Researcher: An arginine in a loop of the target, an antibiotic biosynthesis monooxygenase from Alphaproteobacteria, offers a positive charge beside a strand and a mostly small-residue helical surface. We start from a 75-residue minibinder.

Target: MKRRGRRRARPLGRNRGGTGMLYLVATLKTVTGERAAVVAAARPCIEATRQEPGCLRYDLFESVTDPDLLTFIEAWEDEAALARHGTMPHVLAWRAASAPHRTTTQLEIIFPDRVEVR

Starting binder: QVFPLDGLGEALAAAEDFDEVSREIAEALLERYGDDPEAREIAEALLEGGYMSDDVLIRPLDPDDPGRITVRLRR

The predicted pose of the binder on its target:
């Protein structure tokens, strides 16, 4: 069927990069001596997040030079997938369990025009 | 003080970005607890600093219902 245009929700001009996908880099400072507790709290969240529709990447890294620093590197199919992720019970539980052991969190949300994998 | 919220499941599932999530929670706080100055402070923090604000703690009340949460100031 030719006119079979599927009715799709059109982007409302809010795509900020040419790919539609996005990266999130979350930098977490932990209370001195408590990084391991934050890592332990994150493990169930990491496992559950990797099963979410639209999650392309979800990894947690420890800094080798700053013992109080952790970084999440995430990739998401679109902004809606990231927004839904933020509302998931496993994410809320992780944020609550880690909160006494964290001091600051910084997010960098990156909307790439192009991504090349070599 | 802890402010329970419920009934958010559909609104949060439909959110298209973090700003929309923050707005839905802030609006629910103001609708239910708008006479409480602490609830107003939480709503302001969400609208100003976004969903990921370090000033606000959000906890699930029910692991099977994302629309049932509590919110409080981290202080």
């Amino acid at each position: 069927m030719k006119r079979r245009g599927r009715r799709r929700a059109r982007p409302l001009g809010r795509n900020r990069g040419g790919t539609g996908m996005l990266y999130l880099v979350a930098t977490l400072k932990t209370v001195t001596g408590e990084r391991a507790a934050v890592v332990a709290a994150a493990r169930p969240c990491i496992e559950a997040t990797r099963q979410e529709p639209g999650c392309l990447r979800y990894d947690l890294f420890e800094s080798v030079t700053d013992p109080d620093l952790l970084t999440f590197i995430e990739a998401w199919e679109d902004e809606a997938a990231l927004a839904r992720h933020g509302t998931m019970p496993h994410v809320l539980a992780w944020r609550a369990a880690s909160a006494p052991h964290r001091t600051t969190t910084q997010l960098e949300i990156i909307f790439p025009d192009r991504v090349e994998v070599r | 003080q802890v402010f329970p919220l419920d009934g958010l499941g559909e609104a949060l599932a439909a959110a298209e970005d973090f700003d929309e999530v923050s707005r839905e929670i802030a609006e629910a706080l103001l609708e239910r607890y708008g006479d409480d100055p602490e609830a107003r402070e939480i709503a302001e923090a969400l609208l100003e600093g976004g969903y990921m604000s370090d000033d606000v703690l959000i906890r699930p009340l029910d692991p099977d219902d994302p629309g049932r949460i509590t919110v409080r100031l981290r202080r």

How do they fit together?

Modeller: All the structures and binding effects here are inferred by computation, not observed. That arginine, the target's Arg102, forms a salt bridge with the binder's Asp54. The binder's Phe18 rests against the target's Leu82, Ala83 and Gly86, its Met52 against Arg95 and Leu107, and its Ile58 and Pro60 against Leu92.

Researcher: The first candidate combines L12Q, in the binder's first helix, with D54E, in a loop. How does it fare?

Modeller: It is predicted to be damaging. Leu12 lies against the target's Thr87, while Asp54 pairs with Arg102, touches Thr104 and hydrogen-bonds to the backbone of Thr105. With both changed, no reliable binding arrangement emerges. Glutamine is more polar than leucine and glutamate longer than aspartate, so either could be responsible. The starting sequence remains the working design.

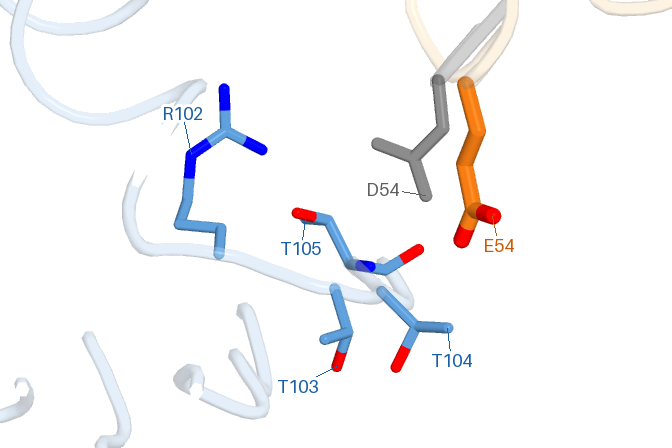
D54E, laid onto the earlier design's pose, near the target's Arg102, Thr103, Thr104 and Thr105, with the old side chain gray, the new one orange and target residues blue. The close-ups each come from a single predicted structure, whose polar contacts are dashed; the text follows the consensus of the predictions, so the two can differ.

Researcher: What about P66A, in a later loop?

Modeller: The prediction is essentially unchanged. Pro66 sits against the target's Pro89, whereas alanine only grazes Pro89 and Thr87. That ring-to-ring contact seems dispensable, but with no gain the working design keeps proline.

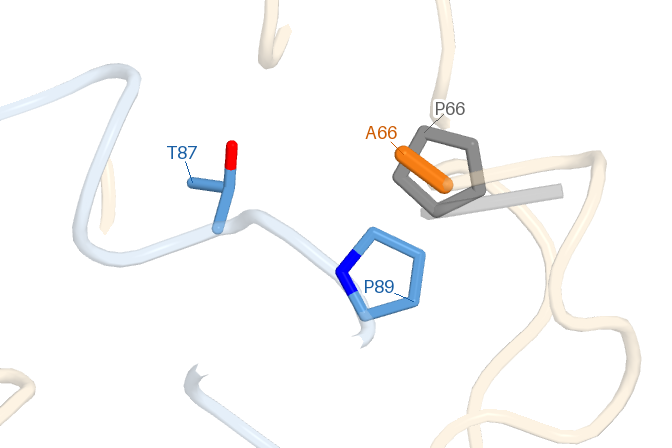
P66A beside the target's Thr87 and Pro89.

Researcher: And R59V, in the binder's second strand?

Modeller: It is predicted to be tolerated, though it is not adopted. Arg59 leans on the target's Ala96, and the shorter valine just brushes Ala96 and Leu92. Arginine has no salt bridge to lose here, which may be why its charge can go.

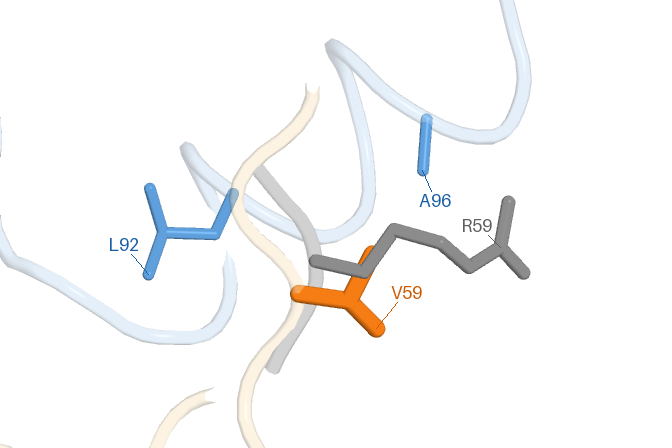
R59V with the target's Leu92 and Ala96.

Researcher: What does D54T do by itself?

Modeller: Predicted affinity is lower, and the binder has no dependable placement. Threonine can hydrogen-bond but cannot replace the salt bridge to the target's Arg102. I infer that the short, charged aspartate suits the space between Arg102 and the Thr105 backbone, so it stays.

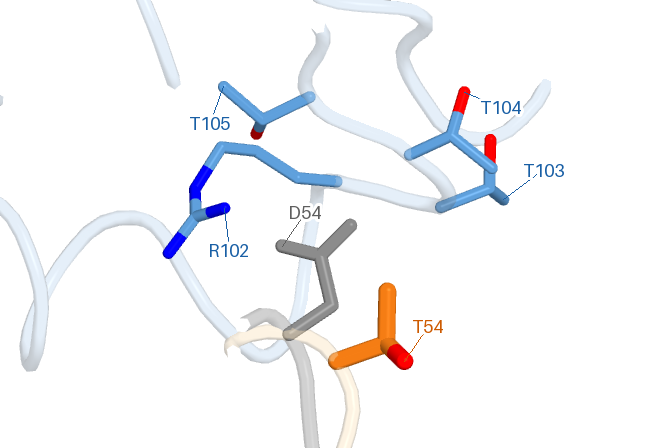
D54T, superimposed on the earlier design's pose, with the target's Arg102, Thr103, Thr104 and Thr105.

Researcher: Y51K is in that same loop. What happens?

Modeller: The modelled interface deteriorates. Tyr51 lies over the target's Gly86 and hydrogen-bonds to its backbone, while its own backbone bonds to Arg95. The lysine version cannot be positioned with confidence. Glycine leaves room for a flat ring, and a flexible positive chain near Arg95 is probably a poor substitute. Tyrosine is retained.

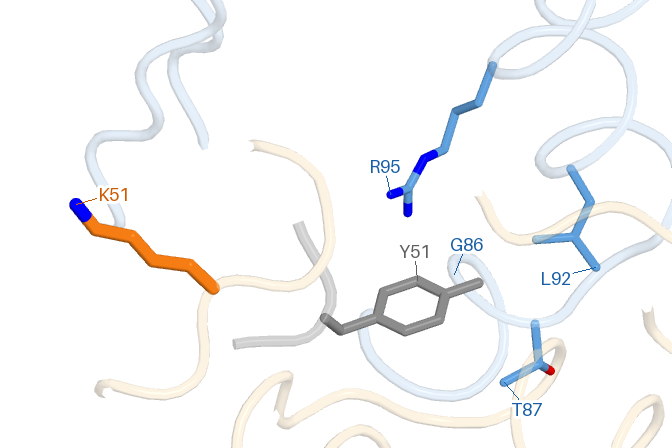
Y51K, overlaid on the earlier design's pose, among the target's Gly86, Thr87, Leu92 and Arg95.

Researcher: How about E16H, in the loop after the first helix?

Modeller: It comes out level in the prediction. Glu16 makes a backbone-to-backbone hydrogen bond with the target's Ala80, while histidine only skims Glu79, Ala80 and Ala83. Neither the acidic side chain nor that bond appears essential. The working design stays as it is.

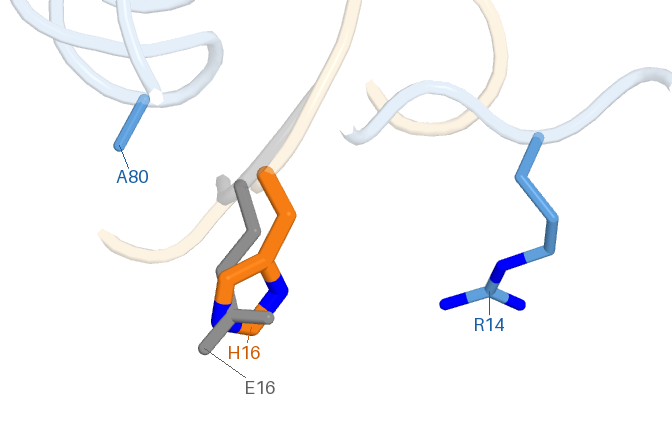
E16H near the target's Arg14 and Ala80.

Researcher: The next candidate pairs D17T, in that loop, with E24V, in the second helix. What is the outcome?

Modeller: The pair is predicted to be advantageous and enters the working design. Asp17 puts a negative charge near the target's Glu79, whereas neutral threonine settles against it. The binder's Phe18 also gains contact with Ile109, and its Val21 with Ala83. Position 24 has no consistent target contact before or after. Relief of repulsion is a plausible explanation, but neither change can be credited separately.

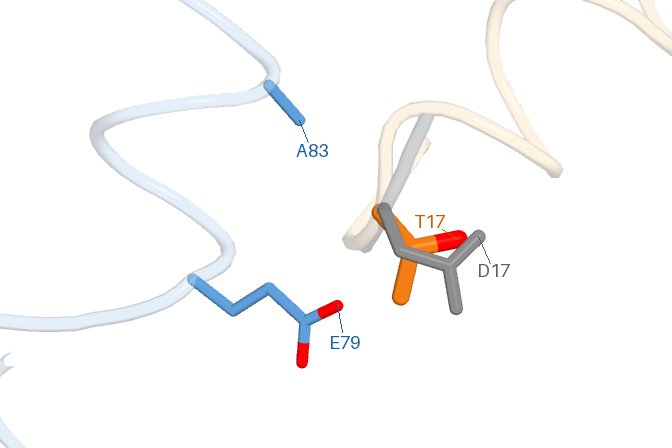
D17T beside the target's Glu79 and Ala83.

Researcher: With those in place, what does E16D do?

Modeller: Predicted affinity holds steady. Aspartate keeps the backbone hydrogen bond to the target's Ala80 and also rests against that residue. A main-chain bond needs no particular side chain, which fits the indifference here. Glu16 is kept.

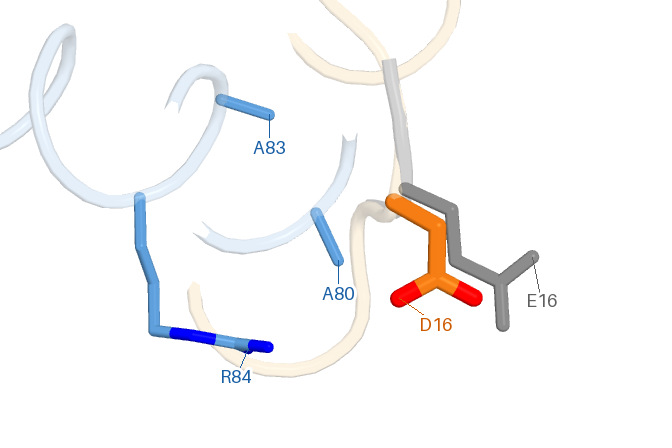
E16D with the target's Ala80, Ala83 and Arg84.

Researcher: And P60F, in the second strand?

Modeller: The modelled interaction gets weaker, so proline stays. Pro60 nestles against the target's Pro89 and Leu92. Phenylalanine keeps both and reaches Met88, but the binder's Tyr51 loses its hydrogen bond to Gly86. The larger ring may shift the fit, or the backbone may miss proline's rigidity.

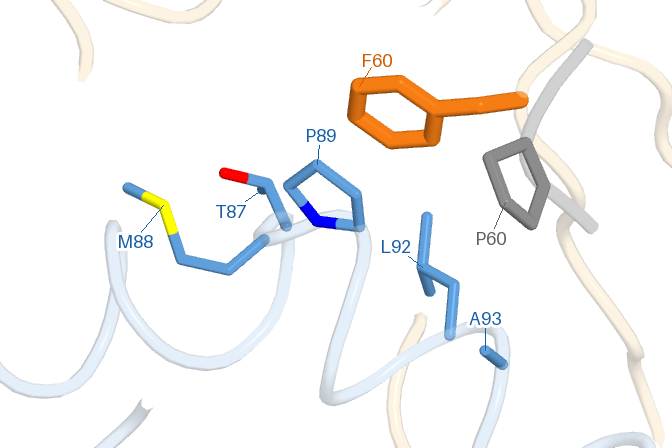
P60F among the target's Thr87, Met88, Pro89, Leu92 and Ala93.

Researcher: What if position 17 changes again, with T17K?

Modeller: That comes out behind in the prediction. Thr17 sits against the target's Glu79, and although lysine might be expected to attract it, no trustworthy arrangement results. Opposite charge is evidently not enough. A compact, neutral side chain may fit better than either charged one, and threonine remains.

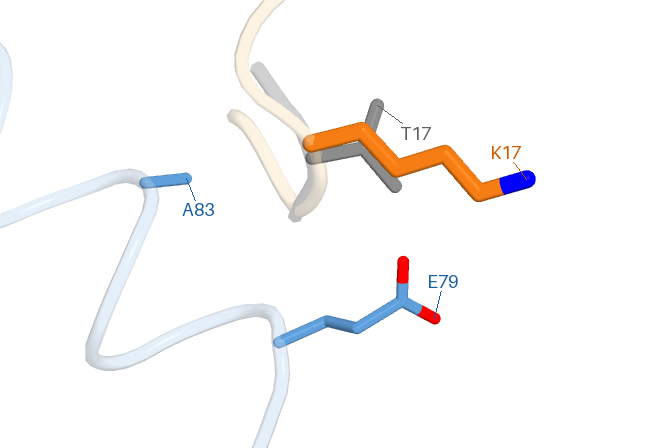
T17K near the target's Glu79 and Ala83.

Researcher: What about R74Y, by the binder's C-terminus?

Modeller: It is predicted to be tolerated, without being carried forward. Arg74 hydrogen-bonds to the backbones of the target's Ala99 and Arg102, but brings two positive charges together. Tyrosine trades those bonds and that repulsion for contact with Ala99. The binder's Leu57 gains Ala96, while its Tyr51 loses the bond to Gly86. The gains and losses may simply cancel.

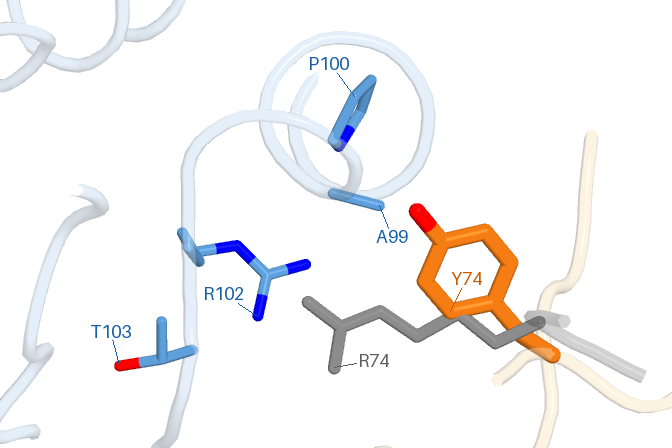
R74Y with the target's Ala99, Pro100, Arg102 and Thr103.

Researcher: How does T70S, in the third strand, turn out?

Modeller: Predicted affinity is higher, and serine joins the working design. Neither residue makes lasting contact with the target, so the contacts do not explain the gain. Removing a methyl group might subtly alter the binder's own structure, but that is conjecture.

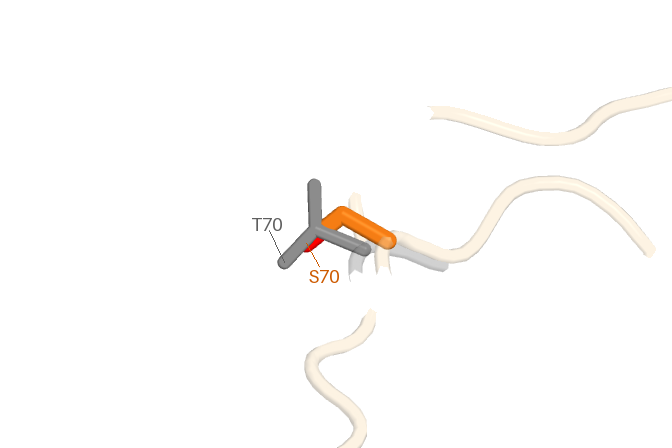
T70S, with no target residue close enough to be drawn.

Researcher: And P63Q, in the loop following the second strand?

Modeller: The modelled interaction is about as strong as before. Both side chains only graze the target's Pro89, suggesting a peripheral position. The binder's Leu12 picks up contact with Thr87, to no net benefit, and Pro63 stays.

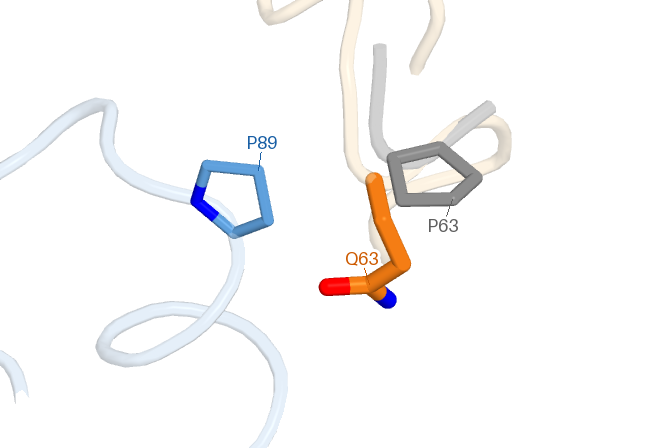
P63Q beside the target's Pro89.

Researcher: What does M52L do, in the loop that holds Tyr51?

Modeller: It is predicted to be damaging. Like methionine, leucine lies against the target's Arg95 and Leu107, and it even adds a backbone hydrogen bond to Arg95. The contacts therefore offer no clear cause. Methionine's slender, unbranched chain may fit more comfortably, and it is retained.

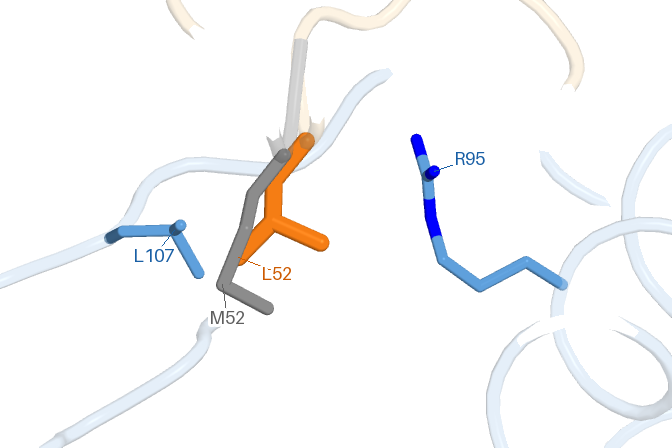
M52L with the target's Arg95 and Leu107.

Researcher: And M52W at the same position?

Modeller: The modelled interface deteriorates. Tryptophan keeps the target's Arg95 and Leu107 and reaches Val91. The binder's Leu12 gains Thr87 and its Arg74 bonds to the Thr103 backbone, but its Asp54 no longer presses against Thr105. A rigid, bulky ring may displace the loop in a way flexible methionine avoids. Met52 stays.

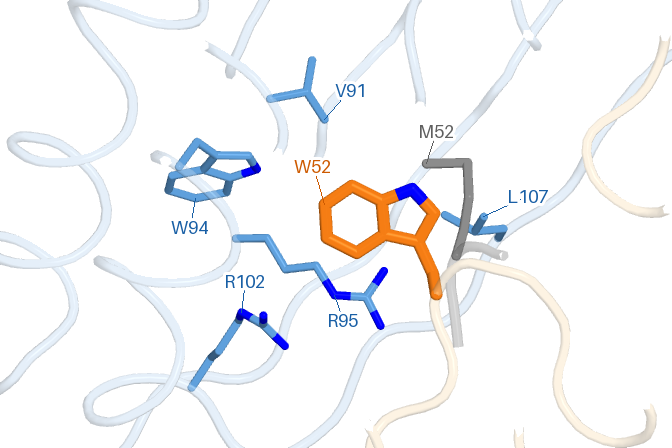
M52W among the target's Val91, Trp94, Arg95, Arg102 and Leu107.

Researcher: What about I58V, in the second strand?

Modeller: Predicted affinity is lower, so isoleucine is kept. Both residues touch the target's Leu92, but valine is one carbon smaller. It probably fills the space against that leucine, or within the binder, less completely.

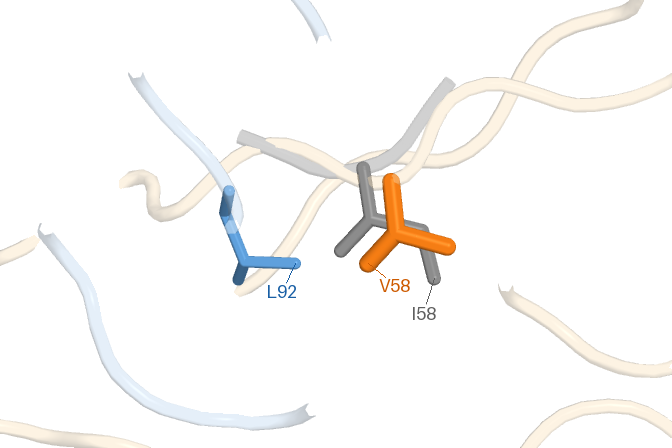
I58V against the target's Leu92.

Researcher: How does a candidate with both loop changes M52V and P63I fare?

Modeller: It comes out far behind in the prediction and is set aside. Met52 meets the target's Arg95 and Leu107, and Pro63 just brushes Pro89, but the altered binder has no credible placement. The other results at these positions make short, branched Val52 the likelier cause, though Ile63 may contribute too.

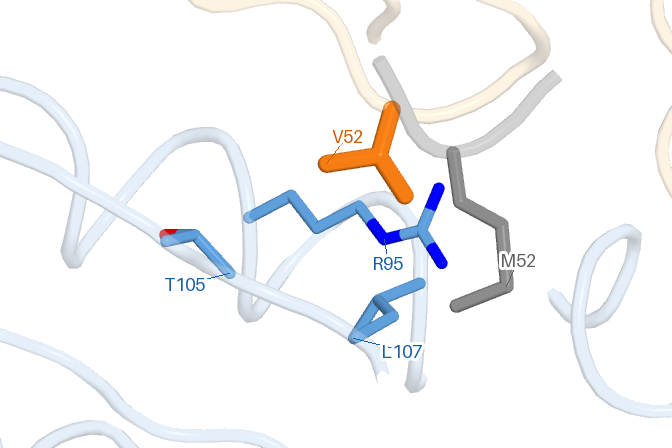
M52V, placed on the earlier design's pose, with the target's Arg95, Thr105 and Leu107.

Researcher: And I25Y, in the second helix?

Modeller: The modelled interaction gets much stronger, and the change is carried forward. Ile25 has no persistent target contact, and tyrosine only lightly touches the target's Thr87. However, the binder's Leu12 gains contact with Thr87, and its Phe18 now lies against Glu79 and bonds to it through the binder's backbone. The ring may help seat both helices, since its own slight contact hardly explains so large a gain.

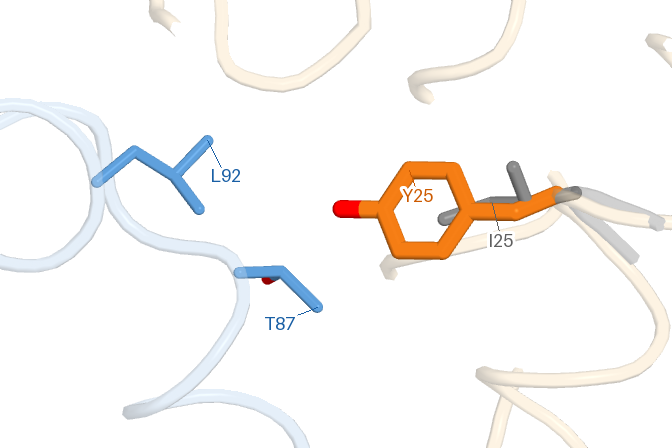
I25Y near the target's Thr87 and Leu92.

Researcher: Which design is best overall?

Modeller: The one carrying D17T, E24V, I25Y and T70S. It is far ahead of the start in the prediction, and its interface is modelled with confidence.

Final binder: QVFPLDGLGEALAAAETFDEVSRVYAEALLERYGDDPEAREIAEALLEGGYMSDDVLIRPLDPDDPGRISVRLRR

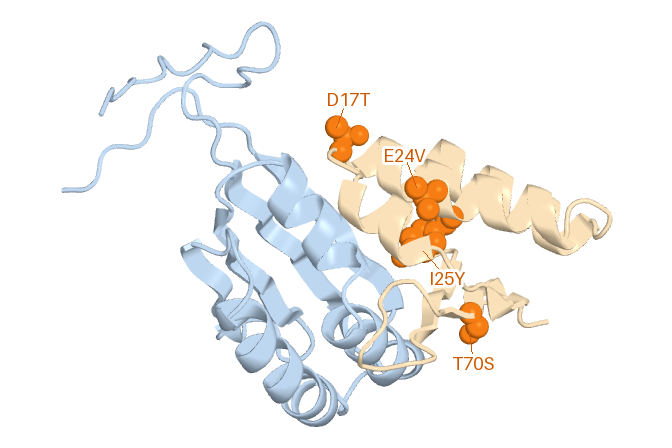
The whole final complex, with the target pale blue, the binder pale orange and the side chains that differ from the start as orange spheres.

Researcher: So what does this target want from a binder?

Modeller: The predictions favor preserving the binder loop from Tyr51 to Asp54. Position 51 suits tyrosine over the target's Gly86, with a hydrogen bond to nearby backbone, at Ala83 in the final design. Position 52 suits flexible methionine against Leu107, and position 54 suits aspartate pairing with Arg102 and bonding to Thr105.

They also favor nonpolar cover for the target's helical surface: the binder's Ile58 and Pro60 on Leu92, and its Phe18 and Val21 around Ala83, although those last two are never varied. Small, neutral Thr17 beside the target's Glu79 is favored, with the caveat that it arrives together with Val24. Tyr25 and Ser70 appear to help indirectly, while binder positions 16, 59, 63, 66 and 74 each accept at least one alternative.

The predictions argue against lysine at 17 or 51, losing the charge at 54, branching or bulk at 52, a smaller side chain at 58 and a large ring at 60. Extra contacts alone do not guarantee higher predicted affinity, and side chains that fit the existing space seem to matter more.